# Side-chain swaps in a nanobody against a bacterial polyketide cyclase

Target, a bacterial polyketide cyclase: MKNITFAIAASLAFCLHAAYAADDARLERNKKAVLDFYDKGLNQKDFDAASEHFGATYIQHNPIAADGPQGFKAFVEFLKSKFPQSRSEVKRVFAEGDYVILHVHAMREPGTRGAAIVDIFRLDANGKIVEHWDVRQDVPEKAANNNTMF

Starting nanobody, numbered sequentially along the chain: QVQLQESGGGLVQAGGSLRLSCTTSGFTDFFYIASWFRQAPGEEREFVGAIIEFNGISDYADSVKGRFTISRDNAKNTFYLQMNSLKTEDTAVYYCAKRRGYALRLKPGSDTYWGQGTQVTVSS

Co-folded model of the target and the binder:
């Protein structure tokens, strides 16, 4: 009876370690996918390369962007045409469940004040991007503290 | 510091055309709504039209639809109001405005930056 109890406990511990390792790997895969999507689309302004990260849908919650991949394409083309030197610097990346969150400094060109952004992405089971939200705040000329928004 | 400055106002005959410009500085993001408003003497300031800067989606007051067009040159930090087929009732002080936001017709609030206005006078 003690040998059966130890065998069950060892099998359960192994299953928990394997499940935990699989969750970590999925979170890291999702972070990498979103970071690559973001850089390809917004910094390199390469919609085709970025679009390889889209899943079956791309549900957009930013109220002034069109839904779907074509809404993202329109923004990439706008940046390419009007702000070809724009940069989006990812400051922090978080992942939990199917979500990836970015804290970003977006600038019309390097060294300009820009905006602070929080982006939220949802990914599907295959690590493809299927949904996006954001909030944005202008970086002010003067602030109440000296810590920056980043 | 955020600044907006209108130019291009003046006197024009009915049926004529005029182009207003709004040169801006101090805006730092990509997601703004650029707007034109006007105010005739003794009247409230009224919406003329607005454009979402990044995608060009626009809306206009019924009284100017088909005659007025908003455009932008984001590289020059300037947006425009092309006014065609002008009527005497278009006579007003025209104001440019810019704000963060998502609704083209949202009533302006404390988050809206205004120019000082330019006079447009349409004579018969």
């Amino acid at each position: 009876m003690k040998n059966i109890t130890f065998a069950i406990a060892a099998s359960l511990a192994f299953c928990l370690h394997a499940a935990y390792a699989a969750d970590d790997a999925r979170l890291e895969r999702n972070k990498k996918a979103v970071l690559d999507f973001y850089d390809k689309g917004l910094n390199q302004k390469d919609f085709d390369a970025a679009s390889e990260h889209f899943g079956a849908t791309y549900i957009q919650h930013n109220p002034i962007a069109a839904d779907g991949p074509q809404g993202f394409k329109a923004f990439v083309e706008f940046l390419k045409s009007k702000f070809p030197q724009s940069r989006s610097e990812v400051k922090r990346v978080f992942a939990e469940g199917d979500y990836v969150i970015l804290h970003v400094h977006a600038m019309r060109e390097p060294g300009t004040r820009g905006a602070a952004i929080v982006d939220i992405f949802r990914l599907d089971a295959n690590g493809k991007i299927v949904e996006h939200w954001d909030v944005r705040q202008d970086v002010p000329e003067k602030a109440a503290n000296n810590n920056t928004m980043f | 510091q955020v600044q907006l400055q209108e130019s291009g106002g003046g006197l024009v005959q009915a049926g004529g055309s005029l182009r207003l410009s709004c040169t801006t500085s101090g805006f730092t993001d990509f997601f703004y709504i650029a707007s034109w408003f006007r105010q005739a003497p003794g009247e409230e300031r009224e919406f003329v039209g607005a454009i979402i800067e990044f995608n060009g989606i626009s809306d206009y007051a019924d009284s100017v639809k088909g005659r007025f067009t908003i455009s932008r040159d984001n590289a020059k930090n300037t947006f425009y109001l092309q006014m065609n087929s002008l009527k005497t009732e278009d006579t007003a002080v025209y104001y440019c405005a810019k704000r963060r936001g998502y609704a083209l017709r949202l009533k302006p609030g404390s988050d809206t930056y205004w120019g000082q206005g330019t006079q447009v006078t349409v004579s018969s």

Every complex described here was modelled, and every binding outcome was predicted rather than measured.

1. For D29S/I52M, predicted binding was lower than for the starting design. In the binder's CDR1, D29 had formed a salt bridge with target R136, rested against A115 and hydrogen-bonded through its backbone to R108, although it lay near the like charge of D138. Binder I52, in CDR2, had touched target I64. The variant had no reliable pose, so its contacts were unknown and neither swap could be blamed alone.

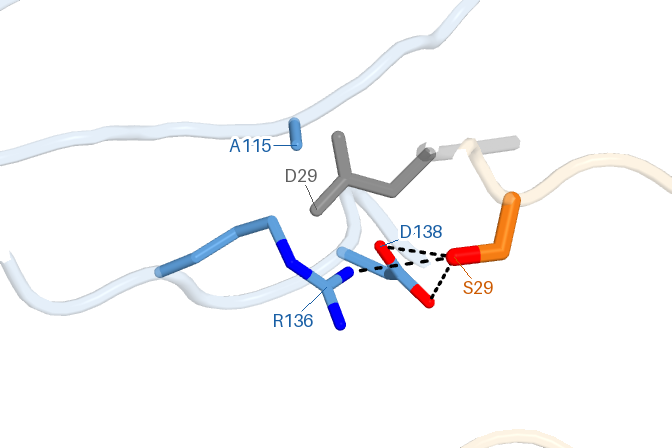
D29S is shown beside target A115, R136 and D138, with the old side chain gray, the new one orange and the target's residues blue. In every panel, a dashed line is a polar contact in that particular model; the text goes by what most predictions agree on, which may be fewer bonds.

2. As a variant of the starting design, I52V was a stronger predicted binder and became the best design so far. Valine, one carbon smaller, kept the hydrophobic contact with target I64. Binder R100 gained a contact with target Q137, and binder K98 was no longer close to the like charge of target R108. The smaller side chain may have let the loops settle more comfortably.

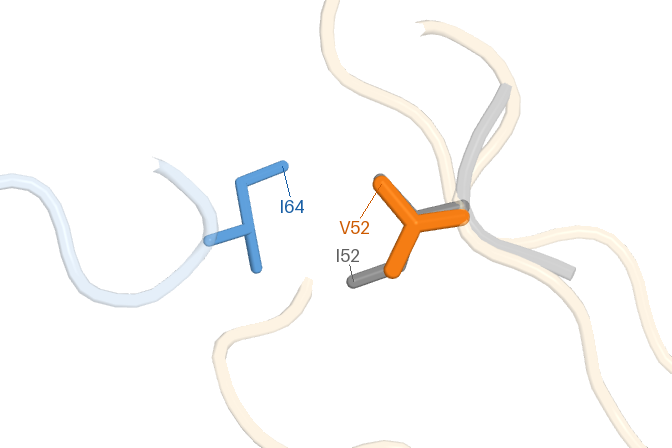
I52V is shown beside target I64.

3. The G26V/D29N variant was predicted to associate far less readily than the best design so far. Binder G26 had only grazed target R113, while binder D29 had paired with target R136. No dependable pose emerged. Asparagine cannot form that salt bridge, and valine restricts a backbone that glycine leaves flexible, so either swap could have unsettled CDR1.

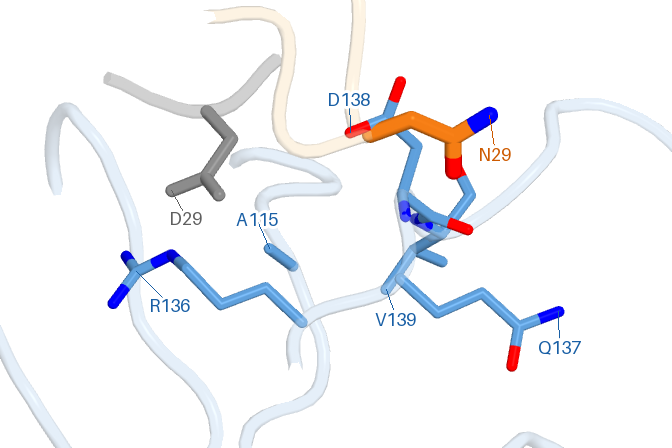
D29N is laid onto the earlier design's pose near target A115, R136 and D138.

4. F54S/N55S/Y102R was a large regression in computed binding. In CDR2, F54 had lain against a hydrophobic patch formed by target I64, A65, F75 and F78, while binder N55 had hydrogen-bonded to the backbone of target I64. In CDR3, Y102 had brushed target P63 and I64. The variant could not be placed with confidence. Serine would cover little of the patch, a plausible cost, though the other swaps may also have mattered.

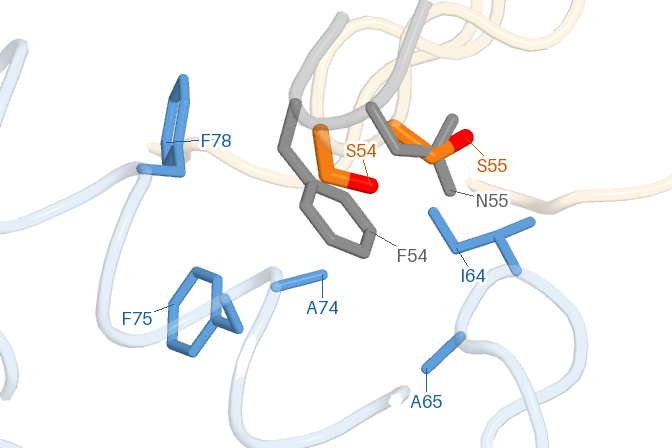
F54S and N55S are laid onto the earlier design's pose near target I64, A65, F75 and F78.

5. F54M/R100N was evaluated next, and the prediction was strongly unfavorable. It removed the binder's aromatic ring from the hydrophobic patch, along with a CDR3 arginine that had formed a salt bridge with target D138 and touched R136 and Q137. The new contacts could not be established. Flexible methionine may have fitted the patch less well, and asparagine offered no charge to the target's aspartate.

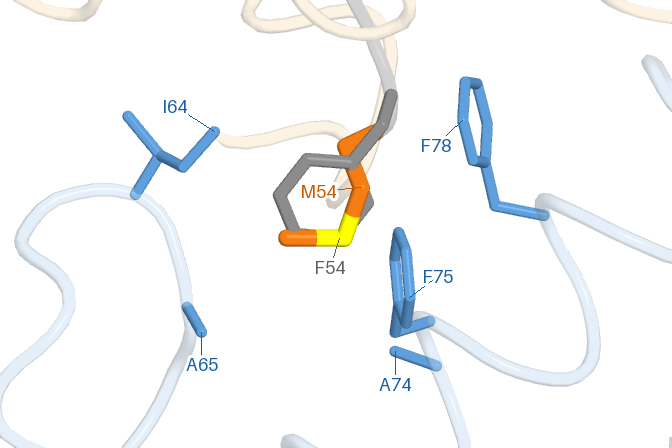
F54M is shown with target I64, A65, F75 and F78.

6. For T28D/R100K, modelled binding was far lower, with no trustworthy pose. Binder T28 had rested on target R113 and G114 and hydrogen-bonded to the latter's backbone. Aspartate replaced its hydroxyl and methyl groups with a carboxylate. Lysine kept the binder's positive charge opposite target D138 but changed its reach and geometry. This variant alone could not separate the two effects.

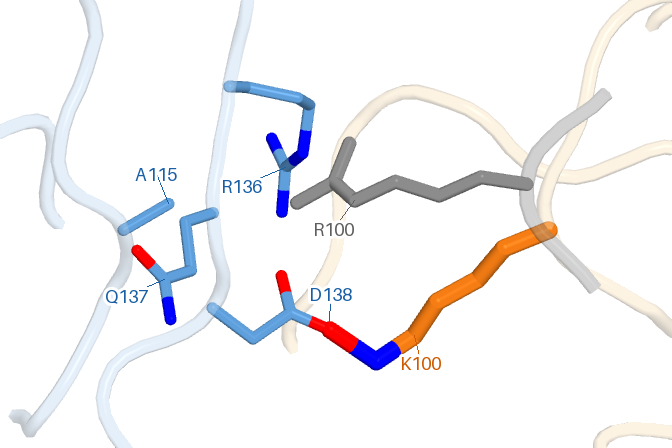
R100K is shown with target R136, Q137 and D138.

7. As a variant of the best design so far, F27Y/Y102F was a weaker predicted binder. Binder F27 had hydrogen-bonded to target R108 through its backbone, which tyrosine could also do, and binder Y102 had only skimmed target P63 and I64. The variant's placement was uncertain, and the old contacts did not explain why adding one hydroxyl and removing another should hurt.

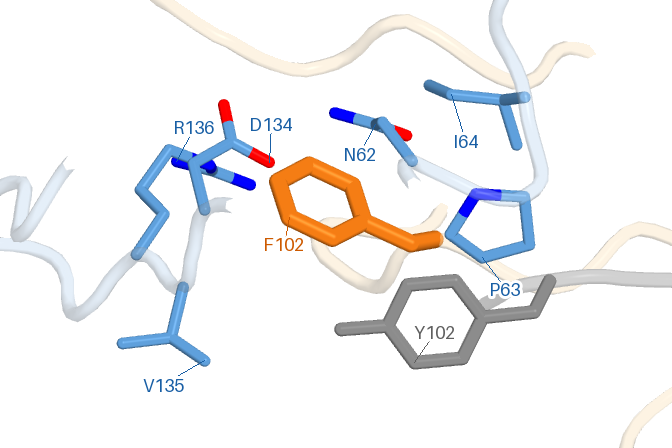
Y102F is shown with target N62, P63 and I64.

8. The R100Q/G101M variant was expected to associate much less readily than the best design so far. Glutamine removed the binder's charge opposite target D138, and methionine added bulk where binder G101 had lightly touched target I64. With no reliable pose to inspect, a lost salt bridge and a crowded or stiffened CDR3 both remained possible explanations.

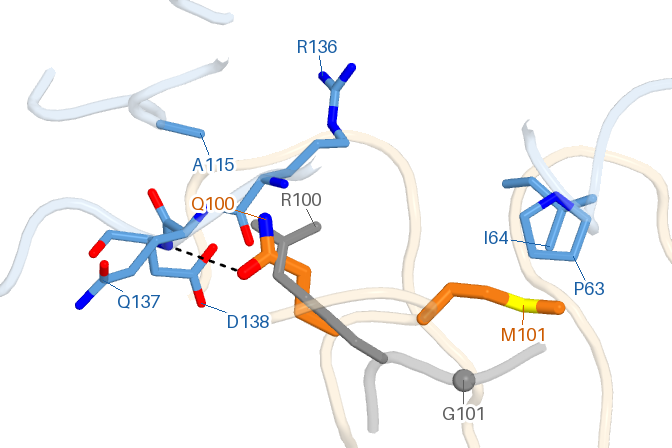
R100Q and G101M are shown with target P63, I64, R136 and D138.

9. F27W/Y32R was a large step back in predicted binding. Binder Y32 had leaned on target D138 and hydrogen-bonded to it, while binder F27 had made its backbone bond to target R108. No convincing pose was found. Arginine might have paired with target D138, but it would also have brought positive charge near target R108 and R136. The bulkier tryptophan may have added a strain of its own.

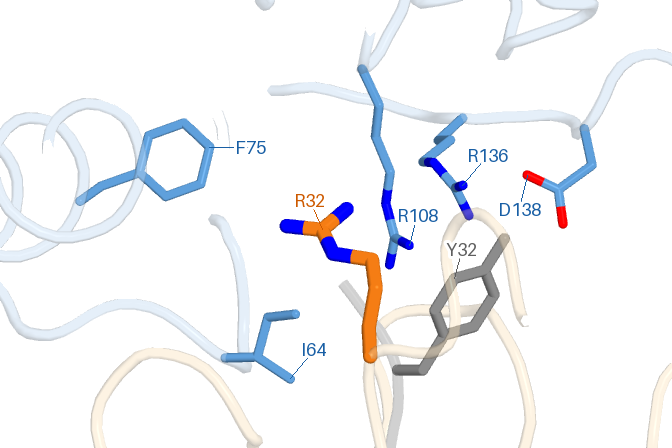
Y32R is shown with target R108, R136 and D138.

10. When Y32E/S58T was evaluated, the prediction was favorable, and both swaps were carried forward with I52V. Binder E32 gave up tyrosine's contacts with target D138, instead forming a salt bridge with target R136 and touching I64. Binder position 58 made no steady contact before or after, so the glutamate seemed the likelier contributor, though it was not tested alone. Elsewhere, binder E53 paired with target K82 and binder N74 met target F78. Against those gains, binder T28 lost its hold on target R113 and G114, and binder K98 came near the like charge of target K82.

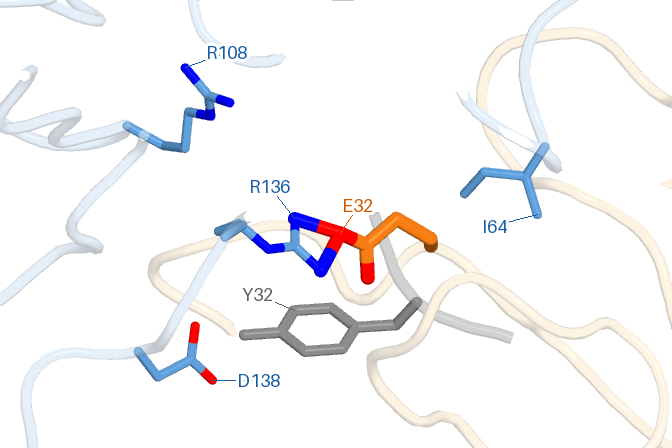
Y32E is shown with target I64, R108, R136 and D138.

11. For F31Y/A34L, predicted binding was higher, and both swaps joined the best design so far. Binder F31 had by then lost steady contact with the target, whereas Y31 lay against target I64, F75 and R136, as phenylalanine had at the start. Binder position 34 had no steady contact with either side chain, so any effect was probably indirect, perhaps through support of CDR1. Binder N74 left target F78, and binder K98 was no longer near target K82.

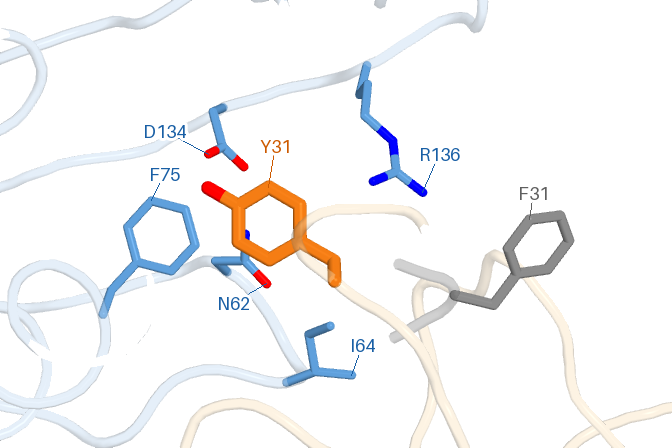
F31Y is shown near target I64, F75 and R136, with the old binder laid onto the new pose.

12. As a variant of the best design so far, E53L/F54L was a far weaker binder in the model. Binder E53 had touched target F78 and formed a salt bridge with K82, while binder F54 had covered the neighboring hydrophobic patch. The variant had no dependable pose. The leucines supplied neither charge nor ring, which suggested that hydrophobicity alone was not enough for this stretch of CDR2.

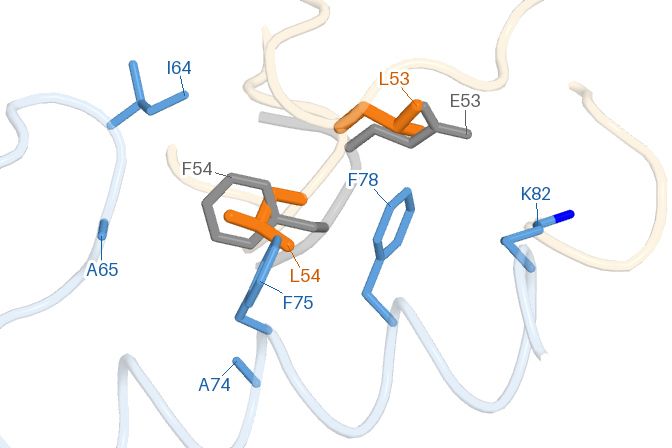
E53L and F54L are shown with target I64, F75, F78 and K82.

13. The R99S/R100K/A103D variant was predicted to associate more readily than the best design so far, and replaced it. Binder K100 kept arginine's packing and salt bridge with target D138. Binder position 99 still made no steady contact, and D103, like alanine, only grazed target I64. Binder F30 gained contacts with target G114, A115 and R136, while binder F27 and T28 lost contacts with target R108 and binder D29 lost its salt bridge to target R136. A less positive CDR3 may have suited this arginine-bearing surface, though no swap was isolated. Lysine was evidently tolerated here, so the setback in variant 6 may have reflected T28D or the different surrounding sequence.

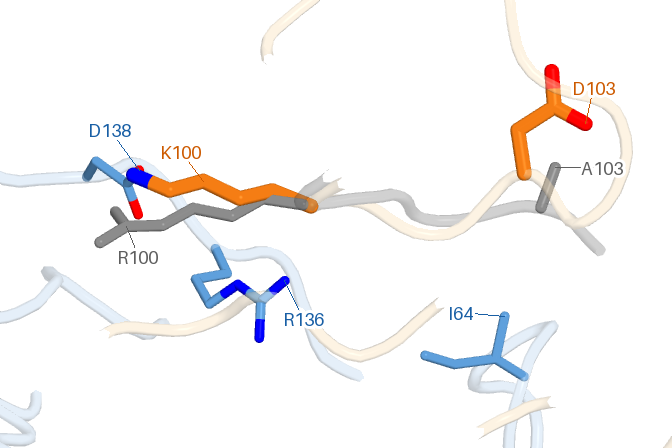
R100K and A103D are shown with target I64, R136 and D138.

14. F30L/I33T/V52I was a large regression in predicted binding, and the pose shifted. Binder F30 had contacted target A106, R108, G114, A115 and R136, whereas leucine reached only F83 and R108. The binder's restored I52 lost steady contact with target I64, and its position 33 had none before or after. Binder E32 lost its salt bridge to target R136, and binder I57 and K100 lost packing against target A66 and D138, respectively. Renewed contacts from binder D29 to target R136 and binder Y31 to target I64 apparently did not compensate. Losing the ring was a plausible cause, but the variant also undid the earlier favorable valine swap.

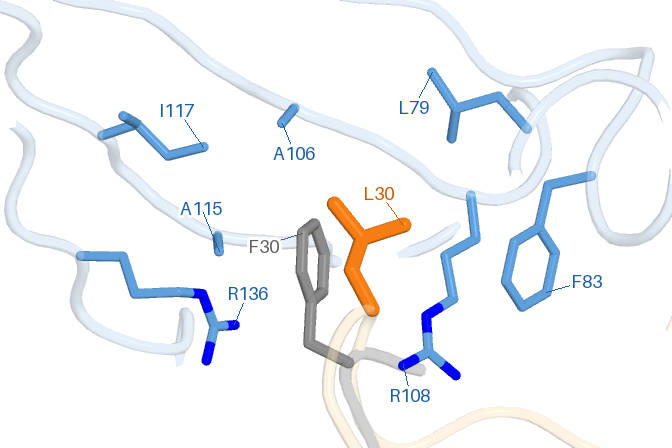
F30L is shown with target F83, A106, R108, A115 and R136.

15. N55Y was evaluated on its own, and the computed effect was strongly unfavorable. Binder N55 had hydrogen-bonded to the backbone of target I64, and the tyrosine variant could not be reliably placed. A small amide can approach a backbone closely, so the long aromatic side chain probably lost that bond, crowded the target's loop, or both.

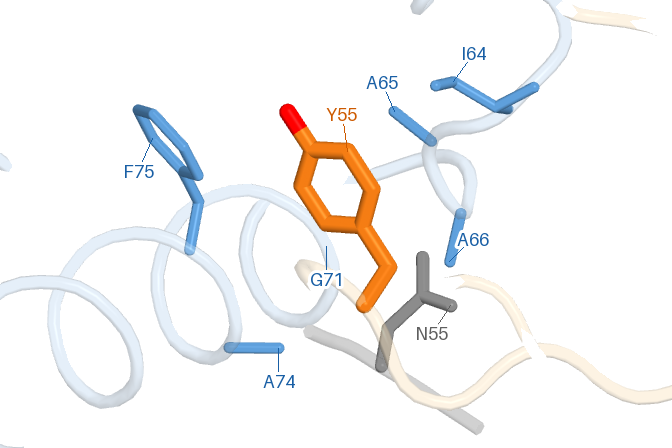
N55Y is shown with target I64, A65 and A66.

The best design overall was variant 13, which carried F31Y/Y32E/A34L/I52V/S58T/R99S/R100K/A103D. It was predicted to bind far better than the starting nanobody, with a confidently modelled interface.

Final nanobody: QVQLQESGGGLVQAGGSLRLSCTTSGFTDFYEILSWFRQAPGEEREFVGAIVEFNGITDYADSVKGRFTISRDNAKNTFYLQMNSLKTEDTAVYYCAKSKGYDLRLKPGSDTYWGQGTQVTVSS

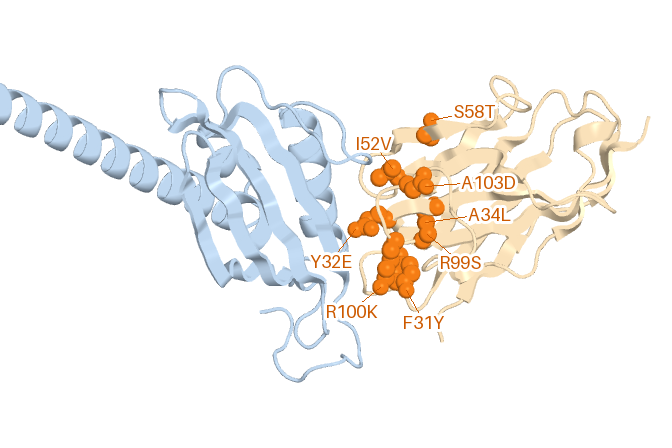
The whole final complex is shown with the target pale blue, the binder pale orange and the side chains that differ from the start as orange spheres.

The predictions favored a binder with aromatic rings on two parts of the target: F54 on the patch of target I64, A65, F75 and F78, and F30 against target A106, R108, G114, A115 and R136. Every variant that replaced either ring fared far worse, though each carried other swaps too. Around target I64, single swaps gave the clearest evidence, favoring compact valine over isoleucine at binder position 52 and hydrogen-bonding asparagine over tyrosine at 55. Binder I57 on target A66 and binder Y102 on target N62, P63 and I64 completed the grip on that loop.

The predictions also favored matched charges: binder E32 against target R108 and R136, binder E53 against target K82, and lysine or arginine at binder position 100 against target D138. The salt bridge from binder D29 was dispensable in the final design, and binder Y31 was not among its steady contacts. The changes to avoid, judged mostly from combined swaps, were removing the rings at binder positions 30 and 54, adding bulk at 55, placing a positive charge at 32, and neutralizing 53 or 100.